The target was S100 calcium binding protein V2 from Teleostei.

Target sequence: MAQFSELEKAINTLVSQFHSASADNGPTLKTEEFKGLLSSELPNLVTGIGSEQGLSEILRKMGVADGEGISFKHFWNLIQSLATTQHSILGGQKGSKCSCILL

Starting antibody Fv, numbered sequentially along each chain: VH: QVQLVQSGAEVKKPGASVKVSCKASGYNITYSIIQWVRQAPGQGLEWMGEILVIGNYPEYTENFKDRVTMTRDTSTSTVYMELSSLRSEDTAVYYCARDDLASLRPGGFDVWGQGTLVTVSS VL: DIQMTQSPSSLSASVGDRVTITCGASENIDDFLNWYQQKPGKAPKLLIYGADNLADGVPSRFSGSGSGTDFTLTISSLQPEDFATYYCQNEFGSVSTFGQGTKVEIK

Predicted complex (target, then binder):
Amino acid sequence: MAQFSELEKAINTLVSQFHSASADNGPTLKTEEFKGLLSSELPNLVTGIGSEQGLSEILRKMGVADGEGISFKHFWNLIQSLATTQHSILGGQKGSKCSCILL
Amino acid sequence: QVQLVQSGAEVKKPGASVKVSCKASGYNITYSIIQWVRQAPGQGLEWMGEILVIGNYPEYTENFKDRVTMTRDTSTSTVYMELSSLRSEDTAVYYCARDDLASLRPGGFDVWGQGTLVTVSS
Amino acid sequence: DIQMTQSPSSLSASVGDRVTITCGASENIDDFLNWYQQKPGKAPKLLIYGADNLADGVPSRFSGSGSGTDFTLTISSLQPEDFATYYCQNEFGSVSTFGQGTKVEIK
């Protein structure tokens, strides 16, 4: 049995989820496959993909050109953006009193 | 230190194939995309394609998709690029380069192999 | 494919000069633009990534700017070791493309 850390498992999950979304087992996702992946796996962090304008804006920020498939490195750009946003929200020091629910 | 070390120079005849190796040391090759770029004598850089190592998923540019195969062997920390049906125009230095998945944002190709000269002559 | 056009093709300058190299993209690539330095017989070396981020170990005299279609690499005070060819690279879309290169010669 392989002994992977929780972080290694998370990376493996990202890779496998991306490639499992490809119906033809190719290196890229079609737009509808990608929308399906986001809707099923990232519904709370990625919103606005129901409109063509919203989806187009997300794809462009990921580095996906019009009419091209989505590669894993494009998906990774989205993951980096989401992680950076979460880090800023959670890691920032607030000027007000901290909530002690987890402290 | 982090290195990519490529196999040695090769001389080939037209119609043959060449397989160039790219071995990583100092980091886990599994967590990178390995890029392949070639440079003909006196010319600029031409991107050939990439391989996502962890999933063994190659992607090739249109110009090379019918002649190139990229593979991996994670047990030896090595990726390979094989170019078939060689012709004189394929004479070039072939580079592998790392696109590190662990770096922030698009990080460019931060580590390059030393290059492999492939000469195709009759 | 997105075409990358560098200007000038070559230049000569003196040690201490400020040097600028431009790179134009045939369509909007946001900030998906990298710069490399290549010396004769050597592999390229990453200088700038994401238009304006200095790569590790690169001297601060190098800087990048721009977004969209127009990008600039600047060397604020040219040094003798900066003799090289410089390439811009597009990473937007599925196909990466390089500019044709700019050769910098030191007087």
């Amino acid at each position: 049995m392989a002994q992977f850390s929780e972080l290694e498992k998370a990376i493996n999950t990202l890779v496998s989820q991306f490639h499992s979304a490809s119906a033809d087992n190719g290196p890229t996702l079609k737009t509808e496959e990608f929308k399906g992946l986001l809707s099923s796996e990232l519904p709370n962090l990625v919103t606005g993909i129901g409109s063509e304008q919203g989806l187009s804006e997300i794809l462009r920020k990921m580095g996906v050109a019009d009419g091209e498939g989505i590669s894993f490195k494009h998906f990774w750009n989205l993951i980096q953006s989401l992680a950076t946003t979460q880090h800023s929200i959670l890691g920032g020091q607030k000027g007000s009193k901290c909530s002690c629910i987890l402290l | 230190q982090v290195q990519l070390v490529q196999s040695g120079a090769e001389v080939k005849k037209p119609g043959a194939s060449v397989k160039v190796s790219c071995k990583a040391s100092g980091y886990n090759i599994t967590y990178s995309i390995i890029q392949w770029v070639r440079q003909a004598p006196g010319q600029g850089l031409e991107w050939m394609g990439e391989i996502l190592v962890i999933g063994n998923y190659p992607e090739y540019t249109e110009n090379f998709k019918d002649r190139v195969t990229m593979t991996r062997d994670t047990s030896t920390s090595t990726v390979y690029m094989e170019l078939s049906s060689l012709r004189s125009e394929d004479t070039a230095v072939y580079y592998c380069a790392r696109d590190d998945l662990a770096s922030l944002r698009p990080g460019g190709f931060d580590v390059w192999g030393q290059g492999t000269l492939v000469t195709v002559s009759s | 494919d997105i075409q990358m056009t560098q200007s000038p093709s070559s230049l000569s300058a003196s040690v201490g000069d400020r040097v600028t190299i431009t790179c134009g993209a045939s369509e909007n690539i946001d900030d998906f633009l990298n710069w490399y330095q290549q010396k004769p017989g050597k592999a390229p070396k990453l200088l700038i990534y994401g238009a304006d981020n200095l790569a590790d170990g690169v001297p601060s005299r190098f800087s990048g700017s721009g977004s969209g279609t127009d990008f600039t690499l600047t060397i604020s005070s040219l040094q003798p070791e900066d003799f090289a060819t410089y390439y811009c690279q597009n990473e937007f879309g599925s196909v990466s493309t390089f500019g044709q290169g700019t050769k910098v010669e030191i007087k």

All structures and binding effects described here were computed, not measured.

## Mutant 1

For heavy-chain E50->S + light-chain I29->F + light-chain F92->S, the model expected binding to fall. Heavy-chain E50 had formed a salt bridge with target K73, and light-chain F92 had rested on target R60, G63, V64 and A65. Losing either interaction could have hurt, but the mutant gave no reliable pose to check.

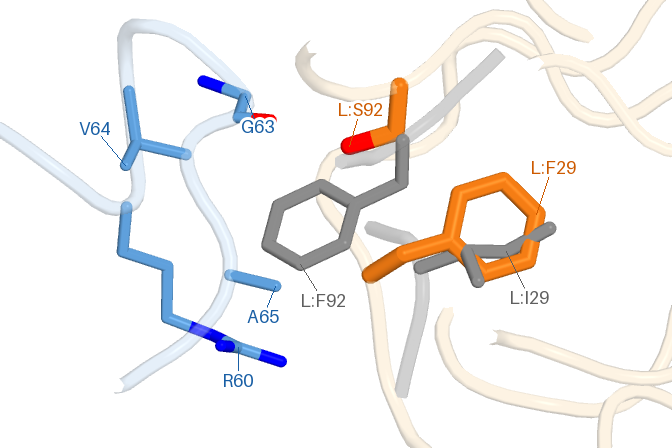
Light-chain F92->S + I29->F are placed on the baseline's pose near target R60 and G63 to A65, with old side chains gray, new ones orange and target residues blue. Throughout, dashed lines are the polar contacts of just the one model drawn; the description keeps to bonds found in a majority of the models.

## Mutant 2

With heavy-chain G55->W + Y57->N + S103->Y, what we saw was looser predicted binding. The mutations removed the tyrosine lying against target H19 and added bulk where G55 had grazed target V15 and S103 had grazed target W76 and Q80. The model could not place this antibody with confidence, so the cause stayed open.

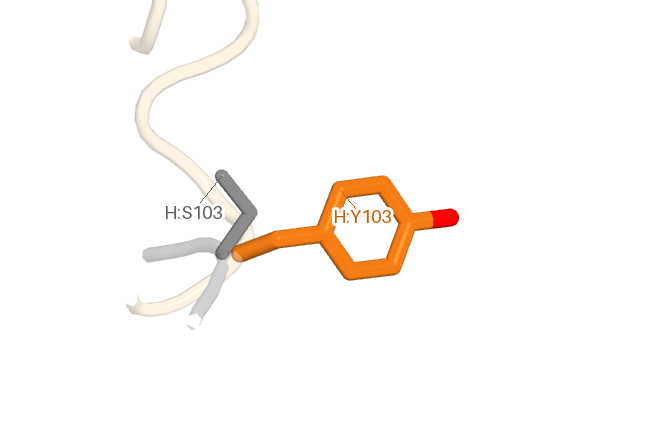
Heavy-chain S103->Y is shown with no target residue near enough to draw.

## Mutant 3

Heavy-chain N28->S + G55->F + A102->L probably improved binding, according to the model, and became the baseline. Where glycine had offered no side chain, F55 lay against target I11, L14, V15, F72 and W76. Covering that hydrophobic patch was the likeliest benefit, though it was not tested alone. Heavy-chain L102 only brushed target W76 and Q80, and S28 made no lasting contact. The pose also shifted, bringing heavy-chain I33 and L52 against target K73 and breaking the backbone hydrogen bond from heavy-chain R105 to target Q80.

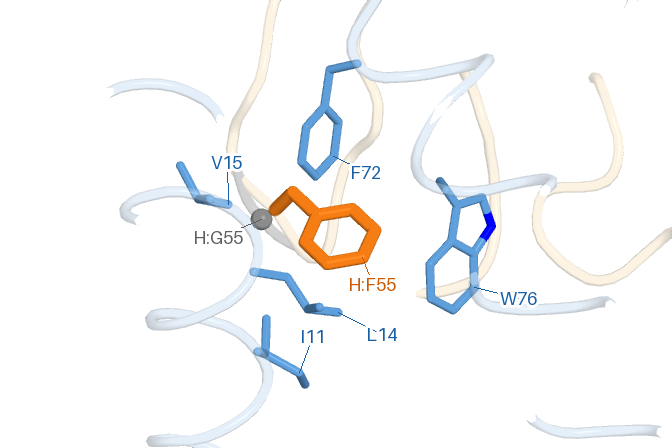
Heavy-chain G55->F is shown, with the binders overlaid, beside target I11, L14, V15, F72 and W76.

## Mutant 4

What heavy-chain L52->E + heavy-chain R105->E + light-chain D30->E did, basically, was boost predicted binding, and all three were kept. The longer light-chain E30 retained the salt bridge to target R60 and also packed against it. Heavy-chain E52 traded leucine's packing on target F72 and K73 for glancing contact, while E105 had no steady partner. The pose moved again, taking heavy-chain F55 from target I11 and L14 to F18 and H19. Extra negative charge may have suited the site's basic residues.

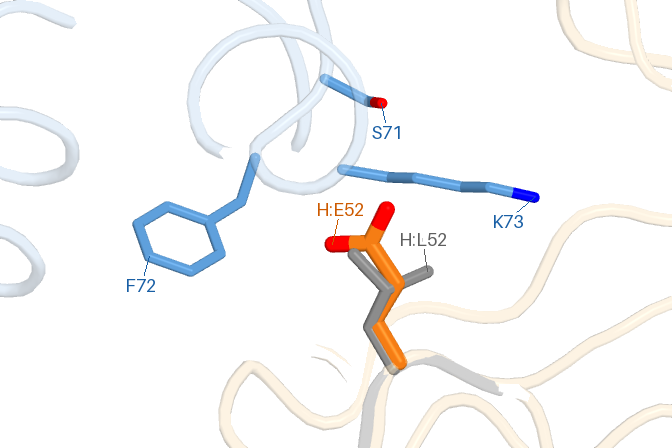
Heavy-chain L52->E is shown, with the binders overlaid, beside target S71, F72 and K73.

## Mutant 5

Against the target, the light-chain G93->N form was predicted to perform far worse than the baseline. G93 had made a backbone-to-backbone hydrogen bond with target G63, and no dependable pose emerged with asparagine. Such a close approach probably left little room for a side chain.

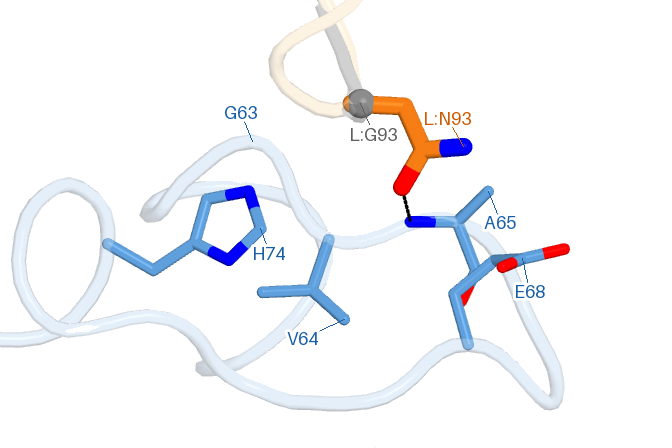
Light-chain G93->N is shown with target G63, V64, A65, E68 and H74.

## Mutant 6

For heavy-chain I29->F + E50->Q + P58->V, the model expected binding to rise, and this became the baseline. E50 had by then only skimmed target K73, and none of the new residues touched the target steadily. The effect looked indirect, perhaps through a resettled CDR-H2 loop: heavy-chain E52 gained a hydrogen bond to target S71, I54 reached target F72, and F55 reached target P27.

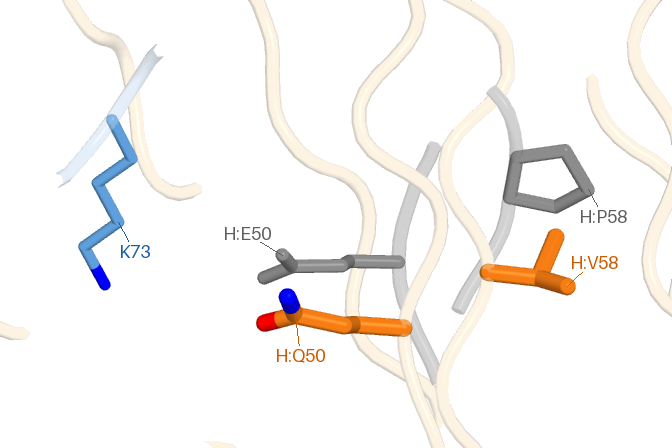
Heavy-chain E50->Q + P58->V are shown with target K73.

## Mutant 7

Introducing light-chain E30->W gave looser computed binding. Tryptophan still leaned on target R60 but could not replace glutamate's salt bridges to R60 and K61. Light-chain N28 also lost its backbone hydrogen bond to target R60. This basic pair seemed to prefer charge over bulk.

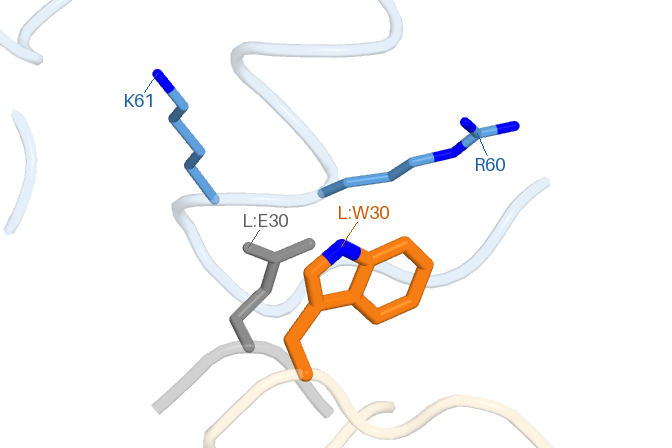
Light-chain E30->W is shown with target R60 and K61.

## Mutant 8

Light-chain G93->R probably impaired binding severely, going by the prediction. Arginine packed against target A65, but the backbone hydrogen bond to target G63 was gone. Together with the asparagine result, this suggested that the loop needed glycine's small size or backbone freedom.

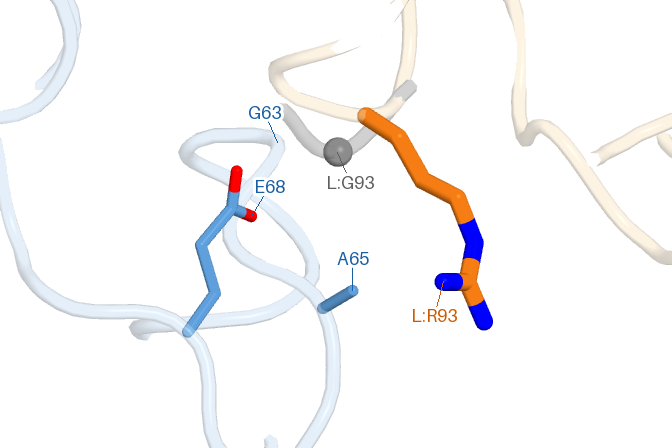
Light-chain G93->R is shown with target G63, A65 and E68.

## Mutant 9

What heavy-chain Y57->D did was sharply reduce modelled binding. The tyrosine had spanned target P27, T28 and S71, whereas aspartate reached only P27. A short, charged side chain, costly to strip of water, was probably a poor substitute for a broad ring.

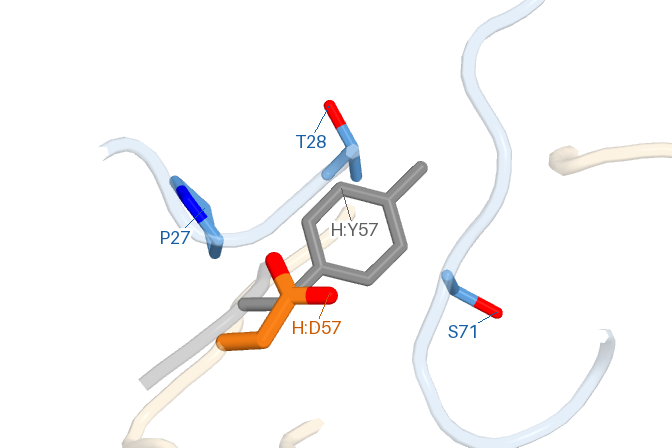
Heavy-chain Y57->D is shown with target P27, T28 and S71.

## Mutant 10

The heavy-chain Y57->T form performed worse than the baseline in the prediction. Like aspartate, threonine kept target P27 and lost T28 and S71. Its milder penalty suggested that lost reach hurt both mutants and that aspartate's charge added to the cost.

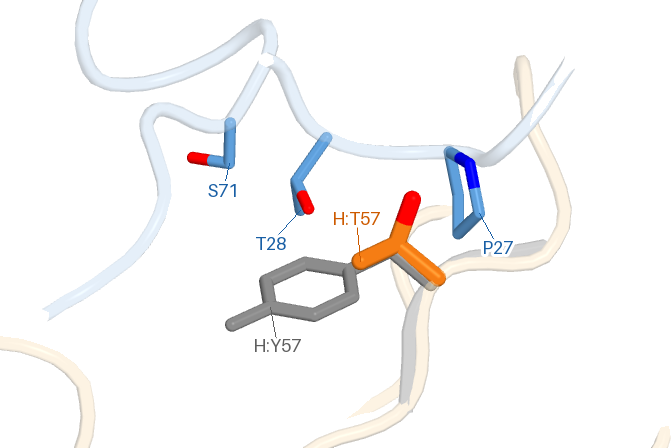
Heavy-chain Y57->T is shown with target P27, T28 and S71.

## Mutant 11

For heavy-chain E52->K, the model expected binding to fall steeply. Glutamate had hydrogen-bonded to target S71, close to K73. Lysine could not accept that bond and may have been repelled by K73, although there was no trustworthy pose to confirm it.

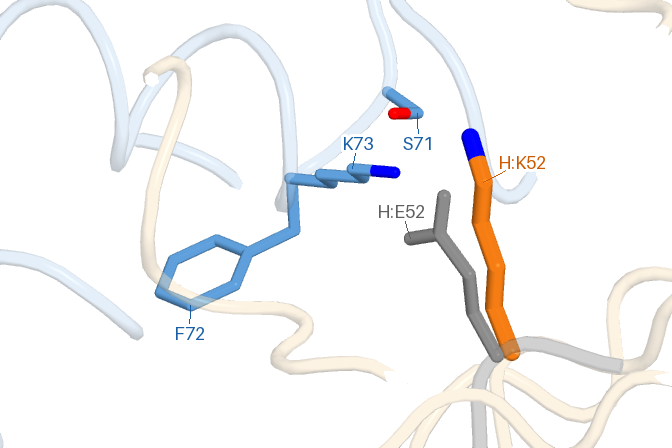
Heavy-chain E52->K is placed on the baseline's pose near target S71, F72 and K73.

## Mutant 12

With heavy-chain L101->F + light-chain E30->L + light-chain F32->W, we saw looser predicted binding. Heavy-chain F101 added packing against target W76, but light-chain L30 gave up the salt bridges to target R60 and K61, and W32 lost touch with K61. As with tryptophan at light-chain position 30, the missing charge was a plausible cause.

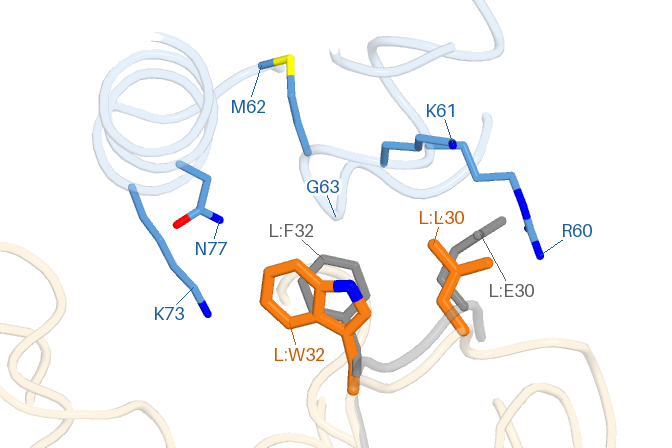
Light-chain F32->W + E30->L are shown with target R60 to G63, K73 and N77.

## Mutant 13

Heavy-chain D99->W probably improved binding, by the model's estimate, and was carried forward. Tryptophan packed against target K73, which lost its salt bridges to both heavy-chain D99 and light-chain E91. Meanwhile, heavy-chain E52 gained a hydrogen bond to the backbone of target F72. Lysine's long hydrocarbon stem can sit well against a ring, and that packing plus the new bond apparently outweighed the ion pairs.

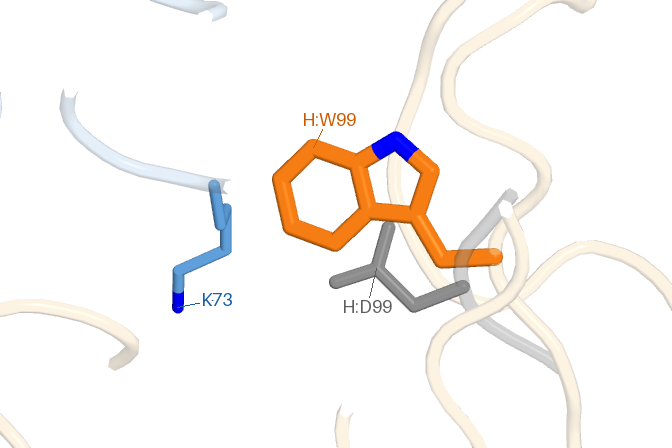
Heavy-chain D99->W is shown with target K73.

## Mutant 14

What heavy-chain Y31->W + F55->Y + Y57->V did, basically, was cut predicted binding heavily. W31 added contact with target W76. Y55 hydrogen-bonded to the backbone of target V15 but stopped packing against V15, H19 and P27, while V57 lost target T28 and S71. The lost packing seemed to outweigh the gains, consistent with the other short replacements for Y57.

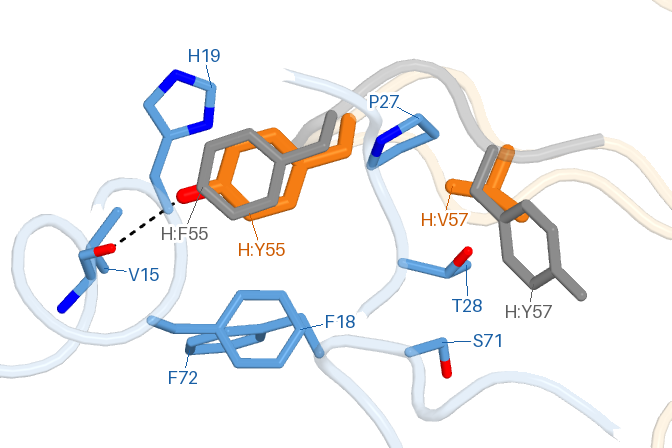
Heavy-chain F55->Y + Y57->V are shown with target V15, F18, H19, P27, T28, S71 and F72.

## Mutant 15

Against the target, the heavy-chain F55->I + heavy-chain Y57->M + light-chain E91->Y form was computed to perform far worse than the baseline. Heavy-chain M57 kept tyrosine's partners, and light-chain Y91 lost only a faint touch on target K73. Heavy-chain I55, however, no longer reached target V15, F18 or H19, making that missing ring the leading suspect.

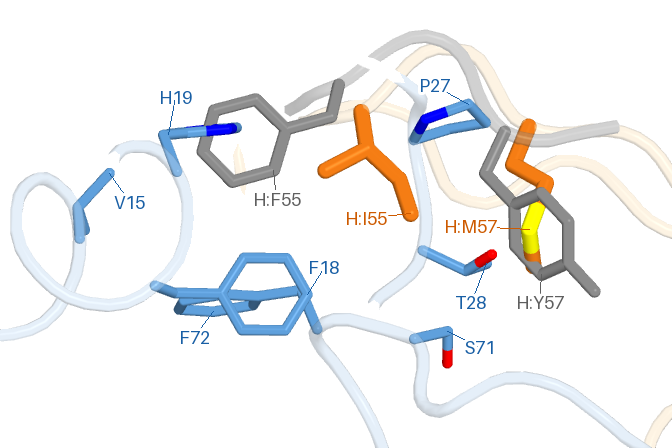
Heavy-chain F55->I + Y57->M are shown with target V15, F18, H19, P27, T28, S71 and F72.

## Mutant 16

For heavy-chain I54->V + heavy-chain Y57->I + light-chain N28->S, the model expected a large drop in binding. Heavy-chain I57 and light-chain S28 kept the old contacts, but the shorter heavy-chain V54 lost target V15. Heavy-chain Y31 also came off target I11, and F55 off target P27. Thinner hydrophobic coverage may have contributed, though no single mutation could be blamed.

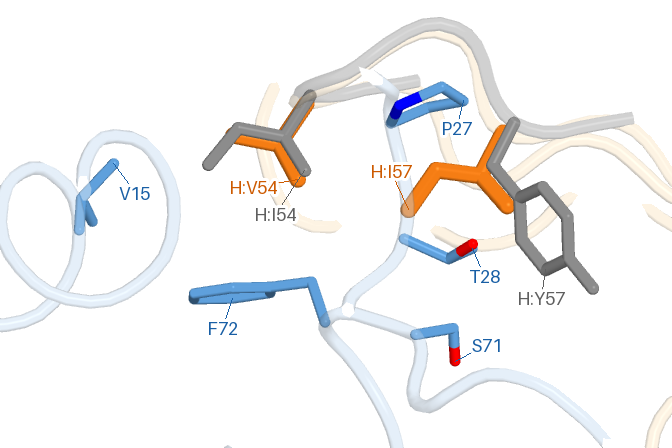
Heavy-chain Y57->I + I54->V are shown with target V15, P27, T28, S71 and F72.

## Mutant 17

Introducing heavy-chain P106->Y left predicted binding about steady, so the baseline stayed. Tyrosine packed against target Q80, which proline had only grazed. More contact with that polar side chain apparently brought little net benefit.

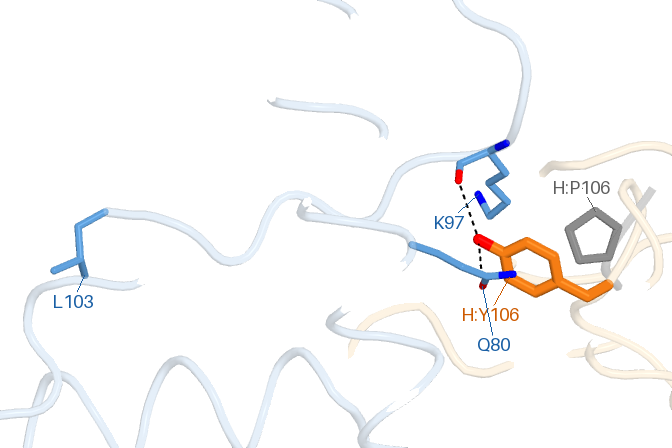
Heavy-chain P106->Y is shown with target Q80, K97 and L103.

## Mutant 18

Heavy-chain S103->Y + light-chain N28->Q + light-chain F32->E probably impaired binding greatly, as modelled. Heavy-chain Y103 found no steady partner, and light-chain Q28 kept the backbone bond to target R60. Light-chain F32 had covered target K61, M62 and G63, but glutamate merely brushed the last two, and the pose shifted. Despite the nearby positive charges, this spot seemed to call for a ring.

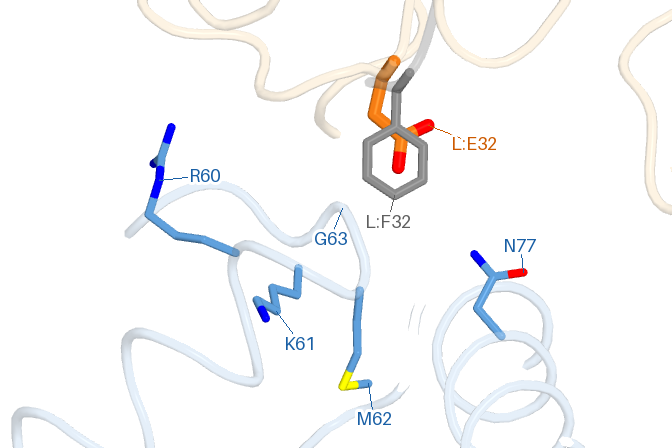
Light-chain F32->E is shown with target R60 to G63 and N77.

## The final design and what the target favored

Mutant 13 was the best overall, with a confidently modelled interface and far better predicted binding than the start. It carried heavy-chain N28->S + I29->F + E50->Q + L52->E + G55->F + P58->V + D99->W + A102->L + R105->E, along with light-chain D30->E.

Final sequence: VH: QVQLVQSGAEVKKPGASVKVSCKASGYSFTYSIIQWVRQAPGQGLEWMGQIEVIFNYVEYTENFKDRVTMTRDTSTSTVYMELSSLRSEDTAVYYCARWDLLSLEPGGFDVWGQGTLVTVSS VL: DIQMTQSPSSLSASVGDRVTITCGASENIEDFLNWYQQKPGKAPKLLIYGADNLADGVPSRFSGSGSGTDFTLTISSLQPEDFATYYCQNEFGSVSTFGQGTKVEIK

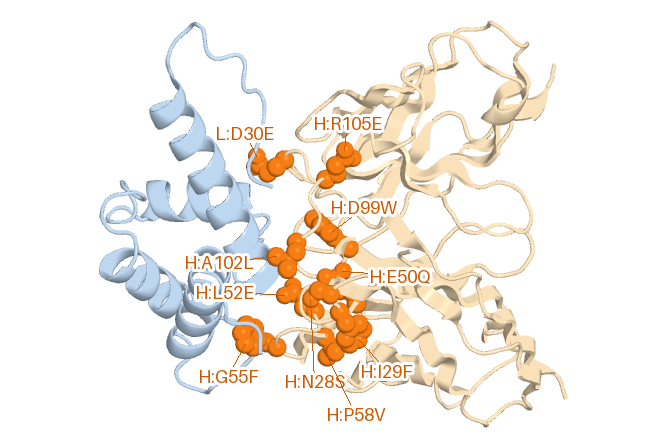
The whole final complex is shown with the target pale blue, the binder pale orange and side chains that differ from the start as orange spheres.

On the heavy chain, the predictions favored aromatic and aliphatic cover for the target's hydrophobic patch: Y31, I54 and F55 around target V15 and F72, and L101 and L102 on target W76. They also favored the ring of Y57 across target P27, T28 and S71, a hydrogen-bond acceptor, E52, beside target S71, and W99 against target K73.

On the light chain, they favored acidic E30 at target R60, the rings of F32 and F92 along target R60 to A65, and G93 against the backbone of target G63. N28 and S94 added hydrogen bonds to target R60 and E68, respectively.

The clearest things to avoid were a side chain at light-chain position 93, loss of the acid at light-chain 30, a short residue at heavy-chain 57 and a positive charge at heavy-chain 52. Replacing heavy-chain I54 or F55, or light-chain F32 or F92, also looked unfavorable, though those were only changed alongside other mutations.